A surface made mostly of loops, with acidic and basic side chains crowded next to small hydrophobic patches, poses an awkward chemical problem. A binder must meet charges of both signs and compensate each polar group it takes out of water. The site studied here is such a surface, on the tRNA-binding domain of the phenylalanine--tRNA ligase beta subunit from Helicobacter pylori.

Target sequence: CIAPKNVVVGKILEKAPHKNAEKLSVCQVDVGKEVLQIVCGAKNVAPNQFVPVALNGALIGSTTIAKTELRGVESHGMICSSIELGFPKINDGILELDESVGELVLGKELN

Starting nanobody (VHH): EVQLLESGGGLVQPGGSLRLSCAASGFAISNDDMSWVRQAPGKGPEWVSGISDSSGKTYYADSVQGRFTISRDNSKNTLYLQMNSLRAEDTAVYYCARESEYDIRRGGPLYSPASRGQGTLVTVSS

This is the structural model for those sequences.
């Protein structure tokens, strides 16, 4: 399987609770070229994880990822699950990357 | 089939009050996080208030804190927004929105037409 275009390796630098939601976290995610604020509802997000990040413009299923606002907080991209990338279910939540997918280079497209 | 029907909008003078209702069918409102979202003419959607499915905890945008109150009546499967001390800037179409399990997991839900009703117009004008 081939990962969708504009999905890159990122690293979660920080995770904070969302001020307006119990189930959301506000993550700061390093994608090499920049650090993106991404709101995420997965239970398994944590600092220092390597994760697939769909950048603005990426087509995930039928949805084009775009800058959005979630309960008053801006989100600039999406941290993906394996199912969202077209792979079998690996975890409940976001996909945690390790070196089984190759060398983890921030900002490099998954393929 | 999931449906959300907003009502209670109208014309009101500044400083006045309105109570909006959102009748839900096809799901129990106690099982999902719910929000009120508004869209003023020529502007994008603005989140107004939310209520948590598990705790019933309520949240408000800074622009409405202290003036609006979200509540629900699970026996009537209805979400409410009590709006007091209304201002001209509150003029908008108000929608109730269901925050689906899928959107919560992705952390990037949009308040799309598929997740909200048709809306009810609130006009605050002298």
């Amino acid at each position: 399987c081939i990962a969708p275009k504009n999905v890159v390796v990122g690293k979660i630098l920080e995770k904070a609770p969302h001020k307006n939601a119990e189930k959301l976290s506000v993550c700061q995610v390093d994608v090499g070229k920049e650090v993106l604020q991404i709101v995420c509802g997965a239970k398994n997000v944590a600092p220092n994880q390597f994760v697939p990040v769909a950048l603005n413009g990426a087509l995930i299923g039928s949805t084009t990822i775009a800058k959005t606002e979630l309960r008053g907080v801006e989100s600039h991209g999406m941290i993906c699950s394996s199912i969202e990338l077209g792979f079998p279910k690996i975890n409940d939540g976001i996909l945690e990357l390790d070196e089984s997918v190759g060398e983890l280079v921030l900002g490099k497209e998954l393929n | 089939e999931v449906q959300l029907l907003e009502s209670g909008g109208g014309l009101v003078q500044p400083g006045g009050s309105l109570r909006l209702s959102c009748a839900a069918s096809g799901f129990a409102i106690s099982n999902d996080d719910m929000s009120w979202v508004r869209q003023a003419p020529g502007k994008g959607p603005e989140w107004v208030s939310g209520i948590s499915d598990s705790s019933g905890k309520t949240y408000y945008a800074d622009s409405v804190q202290g003036r609006f109150t979200i509540s629900r009546d699970n026996s009537k499967n209805t979400l409410y927004l009590q709006m007091n001390s209304l201002r001209a800037e509150d003029t908008a179409v108000y929608y109730c929105a269901r925050e689906s399990e899928y959107d919560i997991r992705r952390g990037g839900p949009l308040y799309s037409p598929a997740s909200r009703g048709q809306g009810t117009l609130v006009t605050v004008s002298s």

Nothing here is measured; every structure and outcome is a computed prediction. Numbering runs sequentially along each chain rather than following an antibody scheme.

Initially, binder Asp33 and Asp53 form salt bridges with target Lys23, binder Glu99 with target Arg71, and binder Arg106 with target Glu84. Binder Ser52 and Ser55 hydrogen-bond to target Glu22, while binder Trp47 and Tyr59 rest against target Asn20. Each step edits the running best, beginning with this design.

## Step 1: Y102L and L110P

Predicted affinity following Y102L and L110P turns out essentially unchanged. In CDR3, binder Pro110 gains contact with target Leu70, while position 102 still only grazes target Glu84. Binder Arg106 loses its salt bridge. Neither edit is kept.

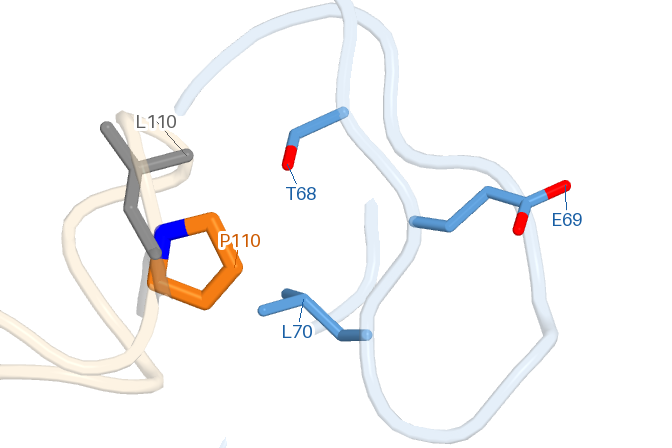
L110P near target Thr68, Glu69 and Leu70, with the old side chain gray, the new one orange and target residues blue. Throughout, dashed lines are the polar contacts of just the one model drawn; only those that persist from model to model count as bonds in the text.

## Step 2: P109M

The binder bearing P109M is predicted to engage the target about as tightly as the running best does. Methionine trades proline's glancing contacts with target Thr68 and Leu70 for packing against target Thr63. Elsewhere, salt bridges are gained and lost, perhaps cancelling out. The edit is dropped.

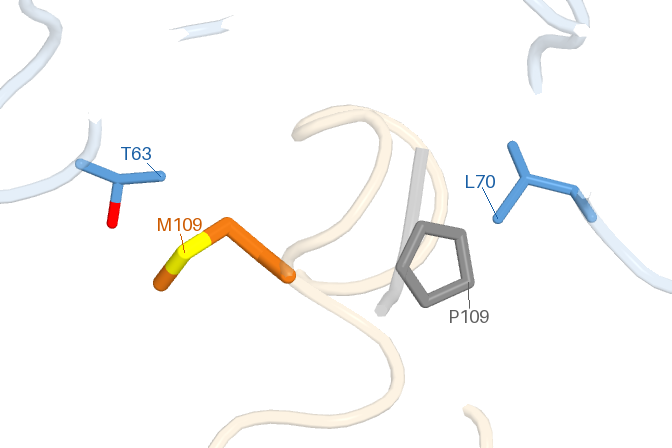
P109M beside target Thr63 and Leu70.

## Step 3: S52H, Y59N and E99Y

For the binder carrying S52H, Y59N and E99Y, modelled association is strongly disfavored relative to the running best. The original side chains engage target Asn20, Ala21, Glu22 and Arg71, but the variant cannot be placed reliably. Removing an aromatic ring and arginine's charge partner could both hurt, though no edit is isolated. All are discarded.

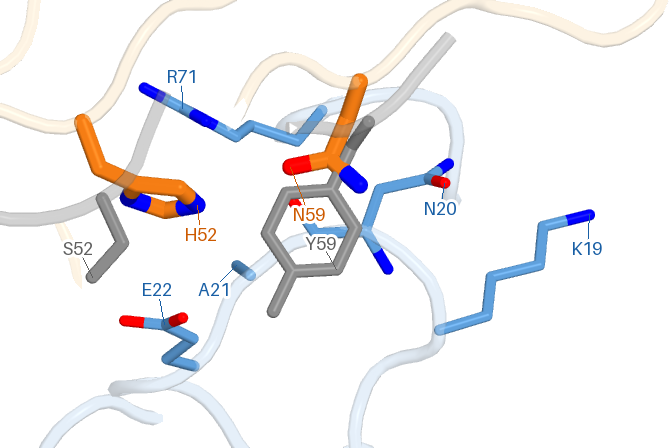
Y59N and S52H with target Lys19 through Glu22 and Arg71.

## Step 4: R105W

Put simply, R105W is expected to make this binder stick much as before. Where arginine only skims the surface, the broad indole ring lies against target Asp92 and Gly93. The added contact brings no clear benefit, and arginine stays.

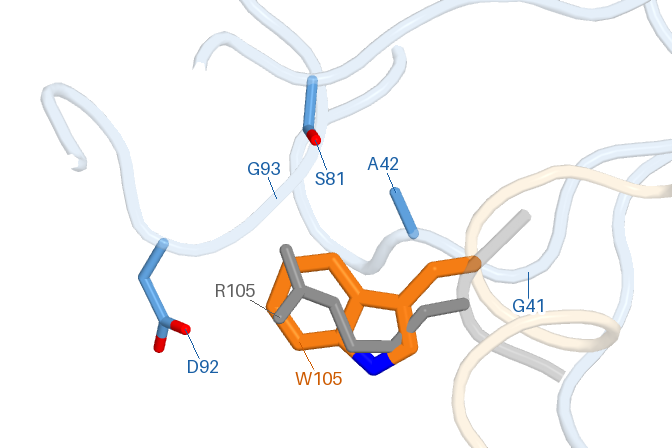
R105W among target Gly41, Ala42, Ser81, Asp92 and Gly93.

## Step 5: P109S and P113K

Computed affinity following P109S and P113K turns out about the same. The backbone of binder Ser109 hydrogen-bonds to target Thr68, which proline only brushes, and position 113 remains outside the interface. The pair is not carried forward.

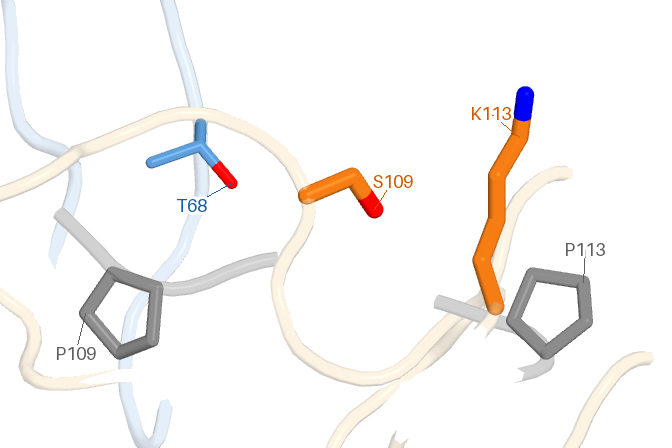
P109S and P113K with target Thr68, the old binder overlaid on the new pose.

## Step 6: L110T

The binder bearing L110T engages the target, by prediction, about as tightly as the running best does. Neither side chain holds a lasting contact. Binder Arg106 swaps its salt bridge for hydrogen bonds to target Ser62 and Thr63, possibly an even trade. Leucine stays.

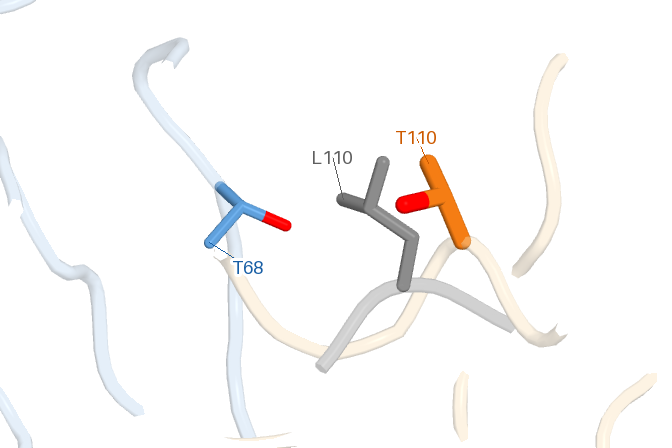
L110T near target Thr68.

## Step 7: D33G and G107Q

With D33G and G107Q, predicted association is disfavored relative to the running best. Binder Gln107 reaches further than glycine, hydrogen-bonding to the backbone of target Ala66 and Gly77. However, binder position 33 in CDR1 loses its salt bridge to target Lys23, and the pose shifts. The new contacts apparently fail to repay the disruption, and both edits are dropped.

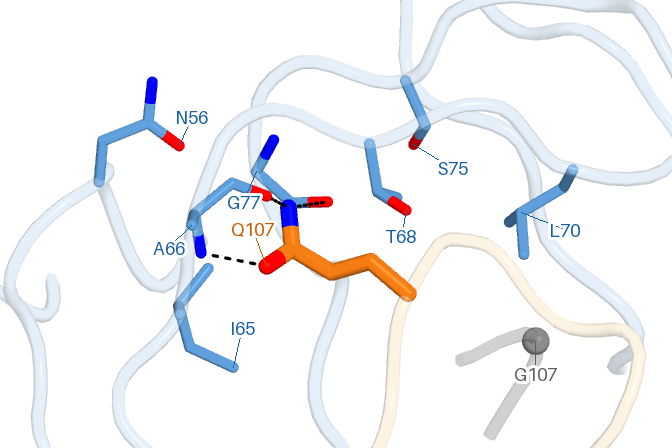
G107Q near target Ile65, Ala66, Thr68 and Gly77, the old binder overlaid on the new pose.

## Step 8: S52D and G108Q

Put simply, S52D and G108Q are predicted to make this binder stick more tightly. In CDR2, binder Asp52 hydrogen-bonds to the backbone of target Glu22 and adds a salt bridge to target Arg71, which neutral serine cannot offer. That attraction may outweigh the nearby negative charge of target Glu22. Binder Gln108 adds only light contacts, including target Met78, but its share cannot be separated. Both edits enter the running best.

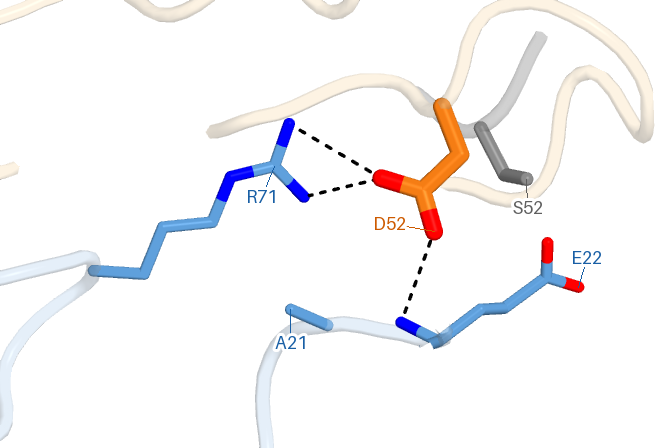
S52D beside target Ala21, Glu22 and Arg71.

## Step 9: R106N

Modelled affinity following R106N turns out roughly unchanged. The shorter, neutral asparagine gives up packing against target Met78 and replaces the salt bridge to target Glu84 with a hydrogen bond. Binder Arg105 pairs with target Asp92, which may compensate. The edit is set aside.

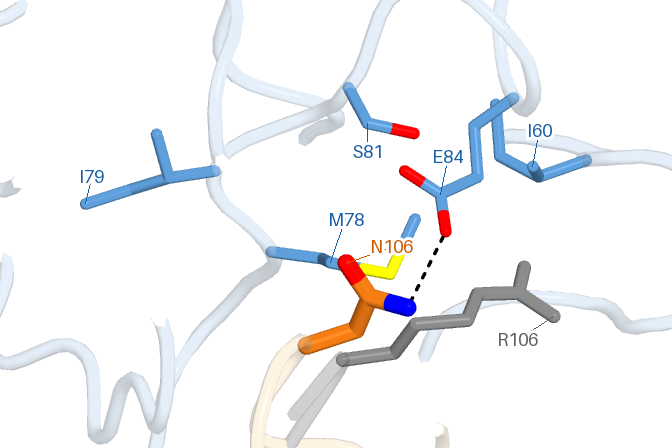
R106N with target Met78, Ile79, Ser81 and Glu84.

## Step 10: P109S

The binder bearing P109S is predicted to engage the target more tightly than the running best does. Packing at this position moves from target Thr68 to Leu70. Removing the proline ring frees the backbone, which may let CDR3 settle better. Step 5 tests this edit alongside P113K on an earlier design without gain, so context seems to matter. Serine is kept.

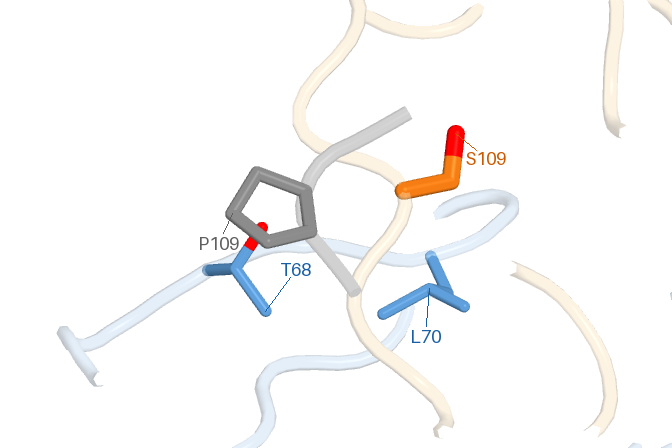
P109S beside target Thr68 and Leu70.

## Step 11: Y111H

For the binder carrying Y111H, computed association is disfavored relative to the running best. Tyrosine only brushes target Glu69 and Arg71, and the smaller histidine retains just the former. Binder Ile104 also loses its backbone hydrogen bond with target Gly41, suggesting that tyrosine helps hold CDR3 in shape. Tyrosine stays.

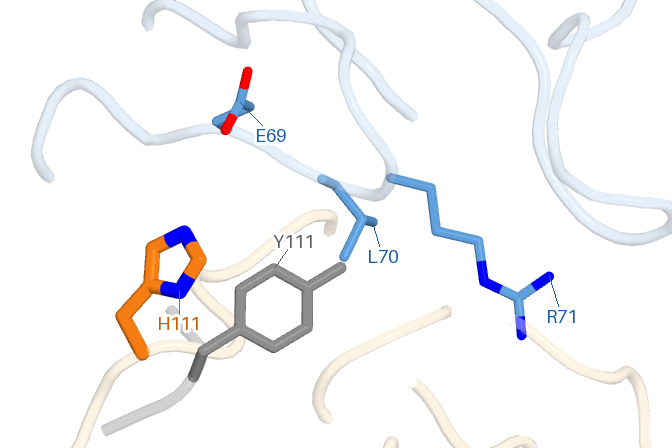
Y111H near target Glu69, Leu70 and Arg71.

## Step 12: A28T and S54K

Put simply, A28T and S54K are expected to leave this binder sticking much as before. Although they lie in CDR1 and CDR2, neither position engages the target before or after, so the added hydroxyl and charge find no partner there. Neither edit is kept.

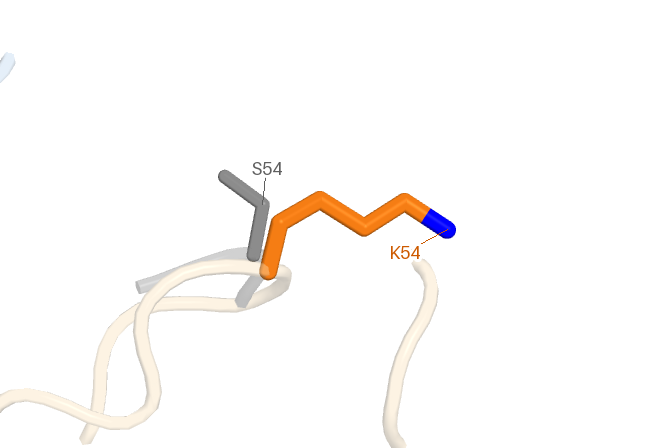
S54K, with no target residue close enough to draw.

## Step 13: D32Y, D33G and S54K

Predicted affinity following D32Y, D33G and S54K turns out lower. Binder position 33 gives up its salt bridge to target Lys23, and neighboring binder Met34 loses its backbone hydrogen bond to target Arg71. The new tyrosine and lysine offer no contact in return. The cause is not isolated, and the set is discarded.

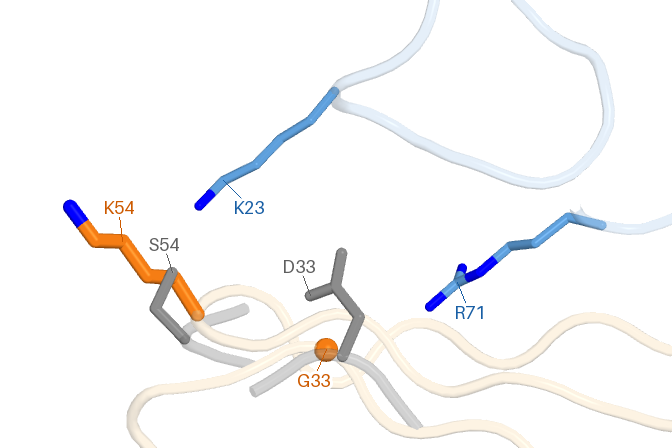
D33G and S54K with target Lys23 and Arg71.

## Step 14: S55H, Y102T and R106Y

The binder bearing S55H, Y102T and R106Y is modelled to engage the target less tightly than the running best does. Binder His55 lacks serine's hydrogen bond to target Glu22, binder Thr102 makes no lasting contact, and binder position 106 leaves target Thr63 and Met78 for Leu24. The pose shifts, perhaps to accommodate the new rings, and backbone pairing between binder Ile104 and target Gly41 breaks. No edit is retained.

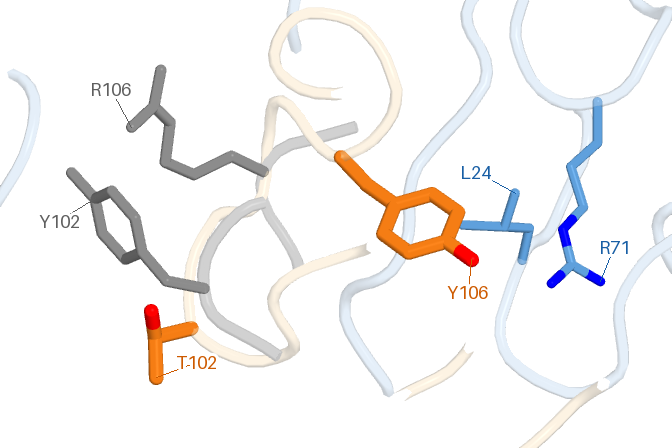
R106Y and Y102T with target Leu24 and Arg71, the old binder overlaid on the new pose.

## Step 15: D33G, Y102R and L110P

With D33G, Y102R and L110P, predicted association is slightly favored over the running best. Glycine again forfeits the salt bridge to target Lys23, and binder Arg102 finds no target partner. However, binder Pro110 meets target Leu70, which leucine does not, and binder Ser109 gains target Thr68. This packing may offset the loss, although L110P brings no gain in the combination of step 1. All three edits are carried forward.

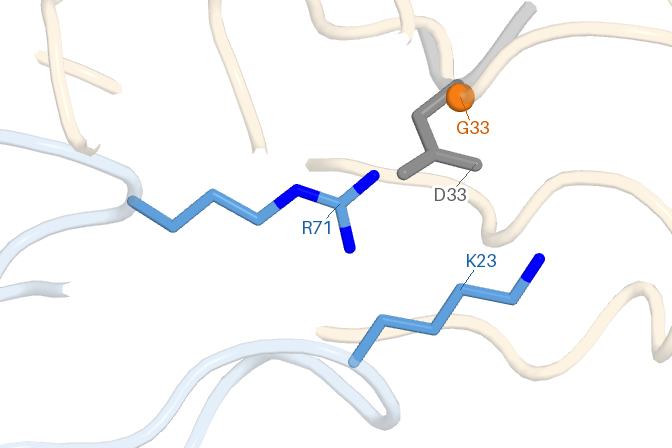
D33G near target Lys23 and Arg71.

## Step 16: Y59L and R105Q

Put simply, Y59L and R105Q are predicted to make this binder stick far less tightly. Binder Tyr59 spans target Lys19, Asn20 and Ala21, whereas leucine reaches only the asparagine. Binder Gln105 keeps the backbone hydrogen bond with target Gly41 but lacks arginine's contact with target Ala42 and salt bridge to target Glu84. Either edit could be responsible, and both are dropped.

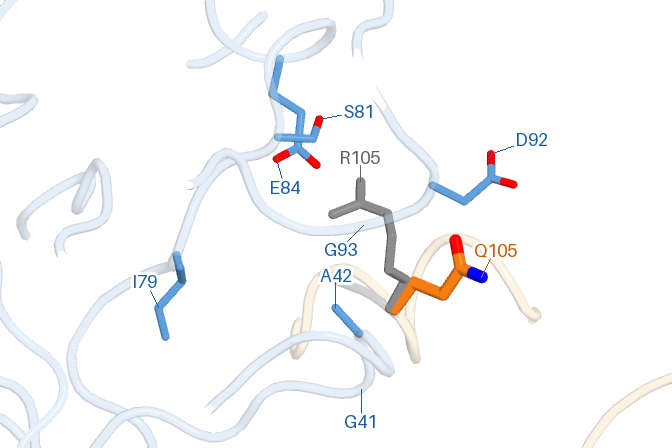
R105Q among target Gly41, Ala42, Glu84 and Asp92.

## Step 17: A28T and S54K

Computed affinity following A28T and S54K, now on the updated running best, turns out about the same. Both positions again stay clear of the target, and a new salt bridge from binder Lys57 to target Glu22 yields no evident gain. The pair is left out.

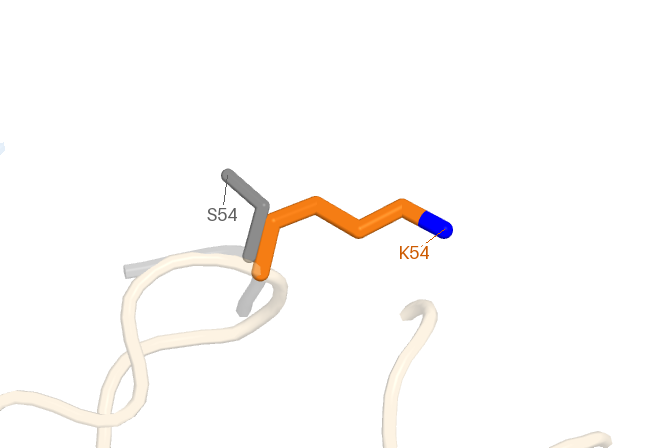
S54K, with no target residue within drawing range.

## Step 18: R106I, Q108Y and Y111R

The binder bearing R106I, Q108Y and Y111R is expected to engage the target less tightly than the running best does. Isoleucine cannot keep the salt bridge to target Glu84, and binder Arg111 lacks tyrosine's hydrogen bond to the backbone of target Arg71. Binder position 108 moves from target Met78 to Thr68 and Leu70, while backbone pairing with target Gly41 disappears, suggesting a rearranged CDR3. The edits are discarded.

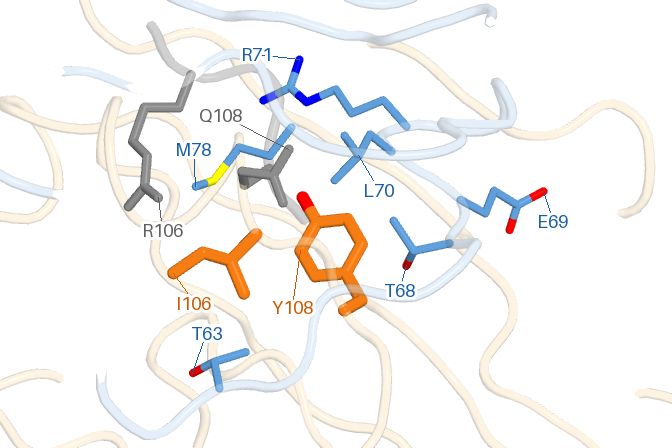
R106I and Q108Y with target Thr63, Thr68, Leu70 and Met78, the old binder overlaid on the new pose.

## Step 19: R106I, Q108L and Y111F

For the binder carrying R106I, Q108L and Y111F, modelled association is disfavored relative to the running best. Packing against target Met78 survives, but binder positions 105 and 106 lose their salt bridges to target Glu84. Phenylalanine, lacking tyrosine's hydroxyl, makes no bond to target Arg71. Hydrophobic contact seems a poor substitute for these polar links, and none of the edits is kept.

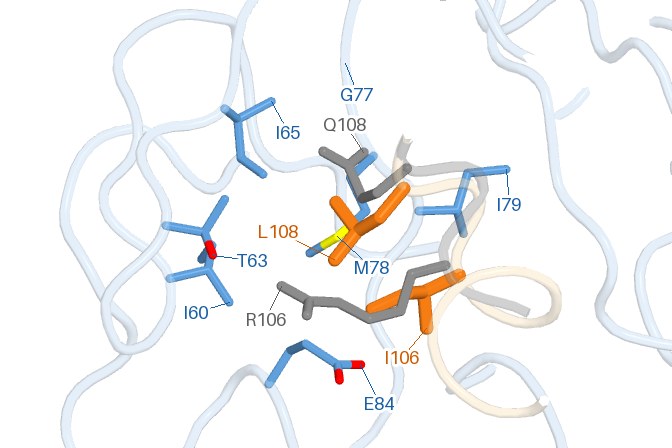
R106I and Q108L among target Thr63, Ile65, Met78 and Glu84.

## The resulting design

The overall best carries D33G, S52D, Y102R, G108Q, P109S and L110P. It is predicted to bind far better than the start, with moderate confidence in the modelled interface.

Final sequence: EVQLLESGGGLVQPGGSLRLSCAASGFAISNDGMSWVRQAPGKGPEWVSGIDDSSGKTYYADSVQGRFTISRDNSKNTLYLQMNSLRAEDTAVYYCARESERDIRRGQSPYSPASRGQGTLVTVSS

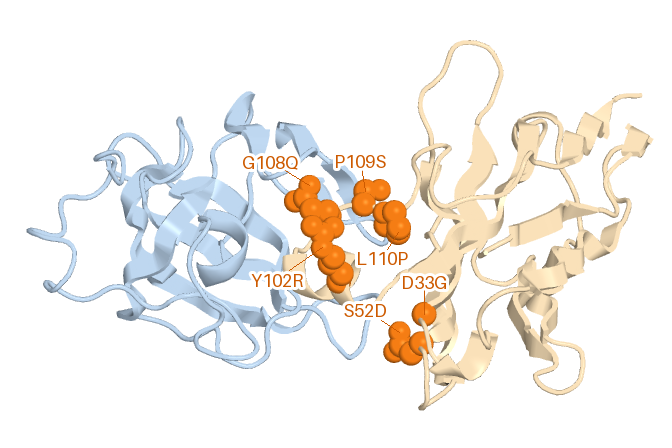
The whole final complex, with the target pale blue, the binder pale orange and side chains that differ from the start as orange spheres.

## What this target wants

The predictions favor acidic side chains facing the target's basic loop residues: binder Asp52 and Glu99 at target Arg71, and binder Asp53 at target Lys23. Nearby, they favor the small hydroxyl of binder Ser55 at target Glu22, and aromatic binder Trp47 and Tyr59 around target Asn20.

In CDR3, the favored design pairs the backbone of binder Ile104 and Arg105 with target Gly41 and directs binder Arg105 and Arg106 at target Glu84, though each arginine proves replaceable in an earlier design. Binder Gln108 and Pro110 cover hydrophobic target Met78 and Leu70. Single edits support serine over proline at binder position 109 and tyrosine over histidine at 111.

The predictions argue against replacing binder Tyr59, a feature of both large setbacks though never tested alone. They also disfavor combinations that shift the pose, break the backbone pairing with target Gly41, or exchange CDR3's polar links for purely hydrophobic contact.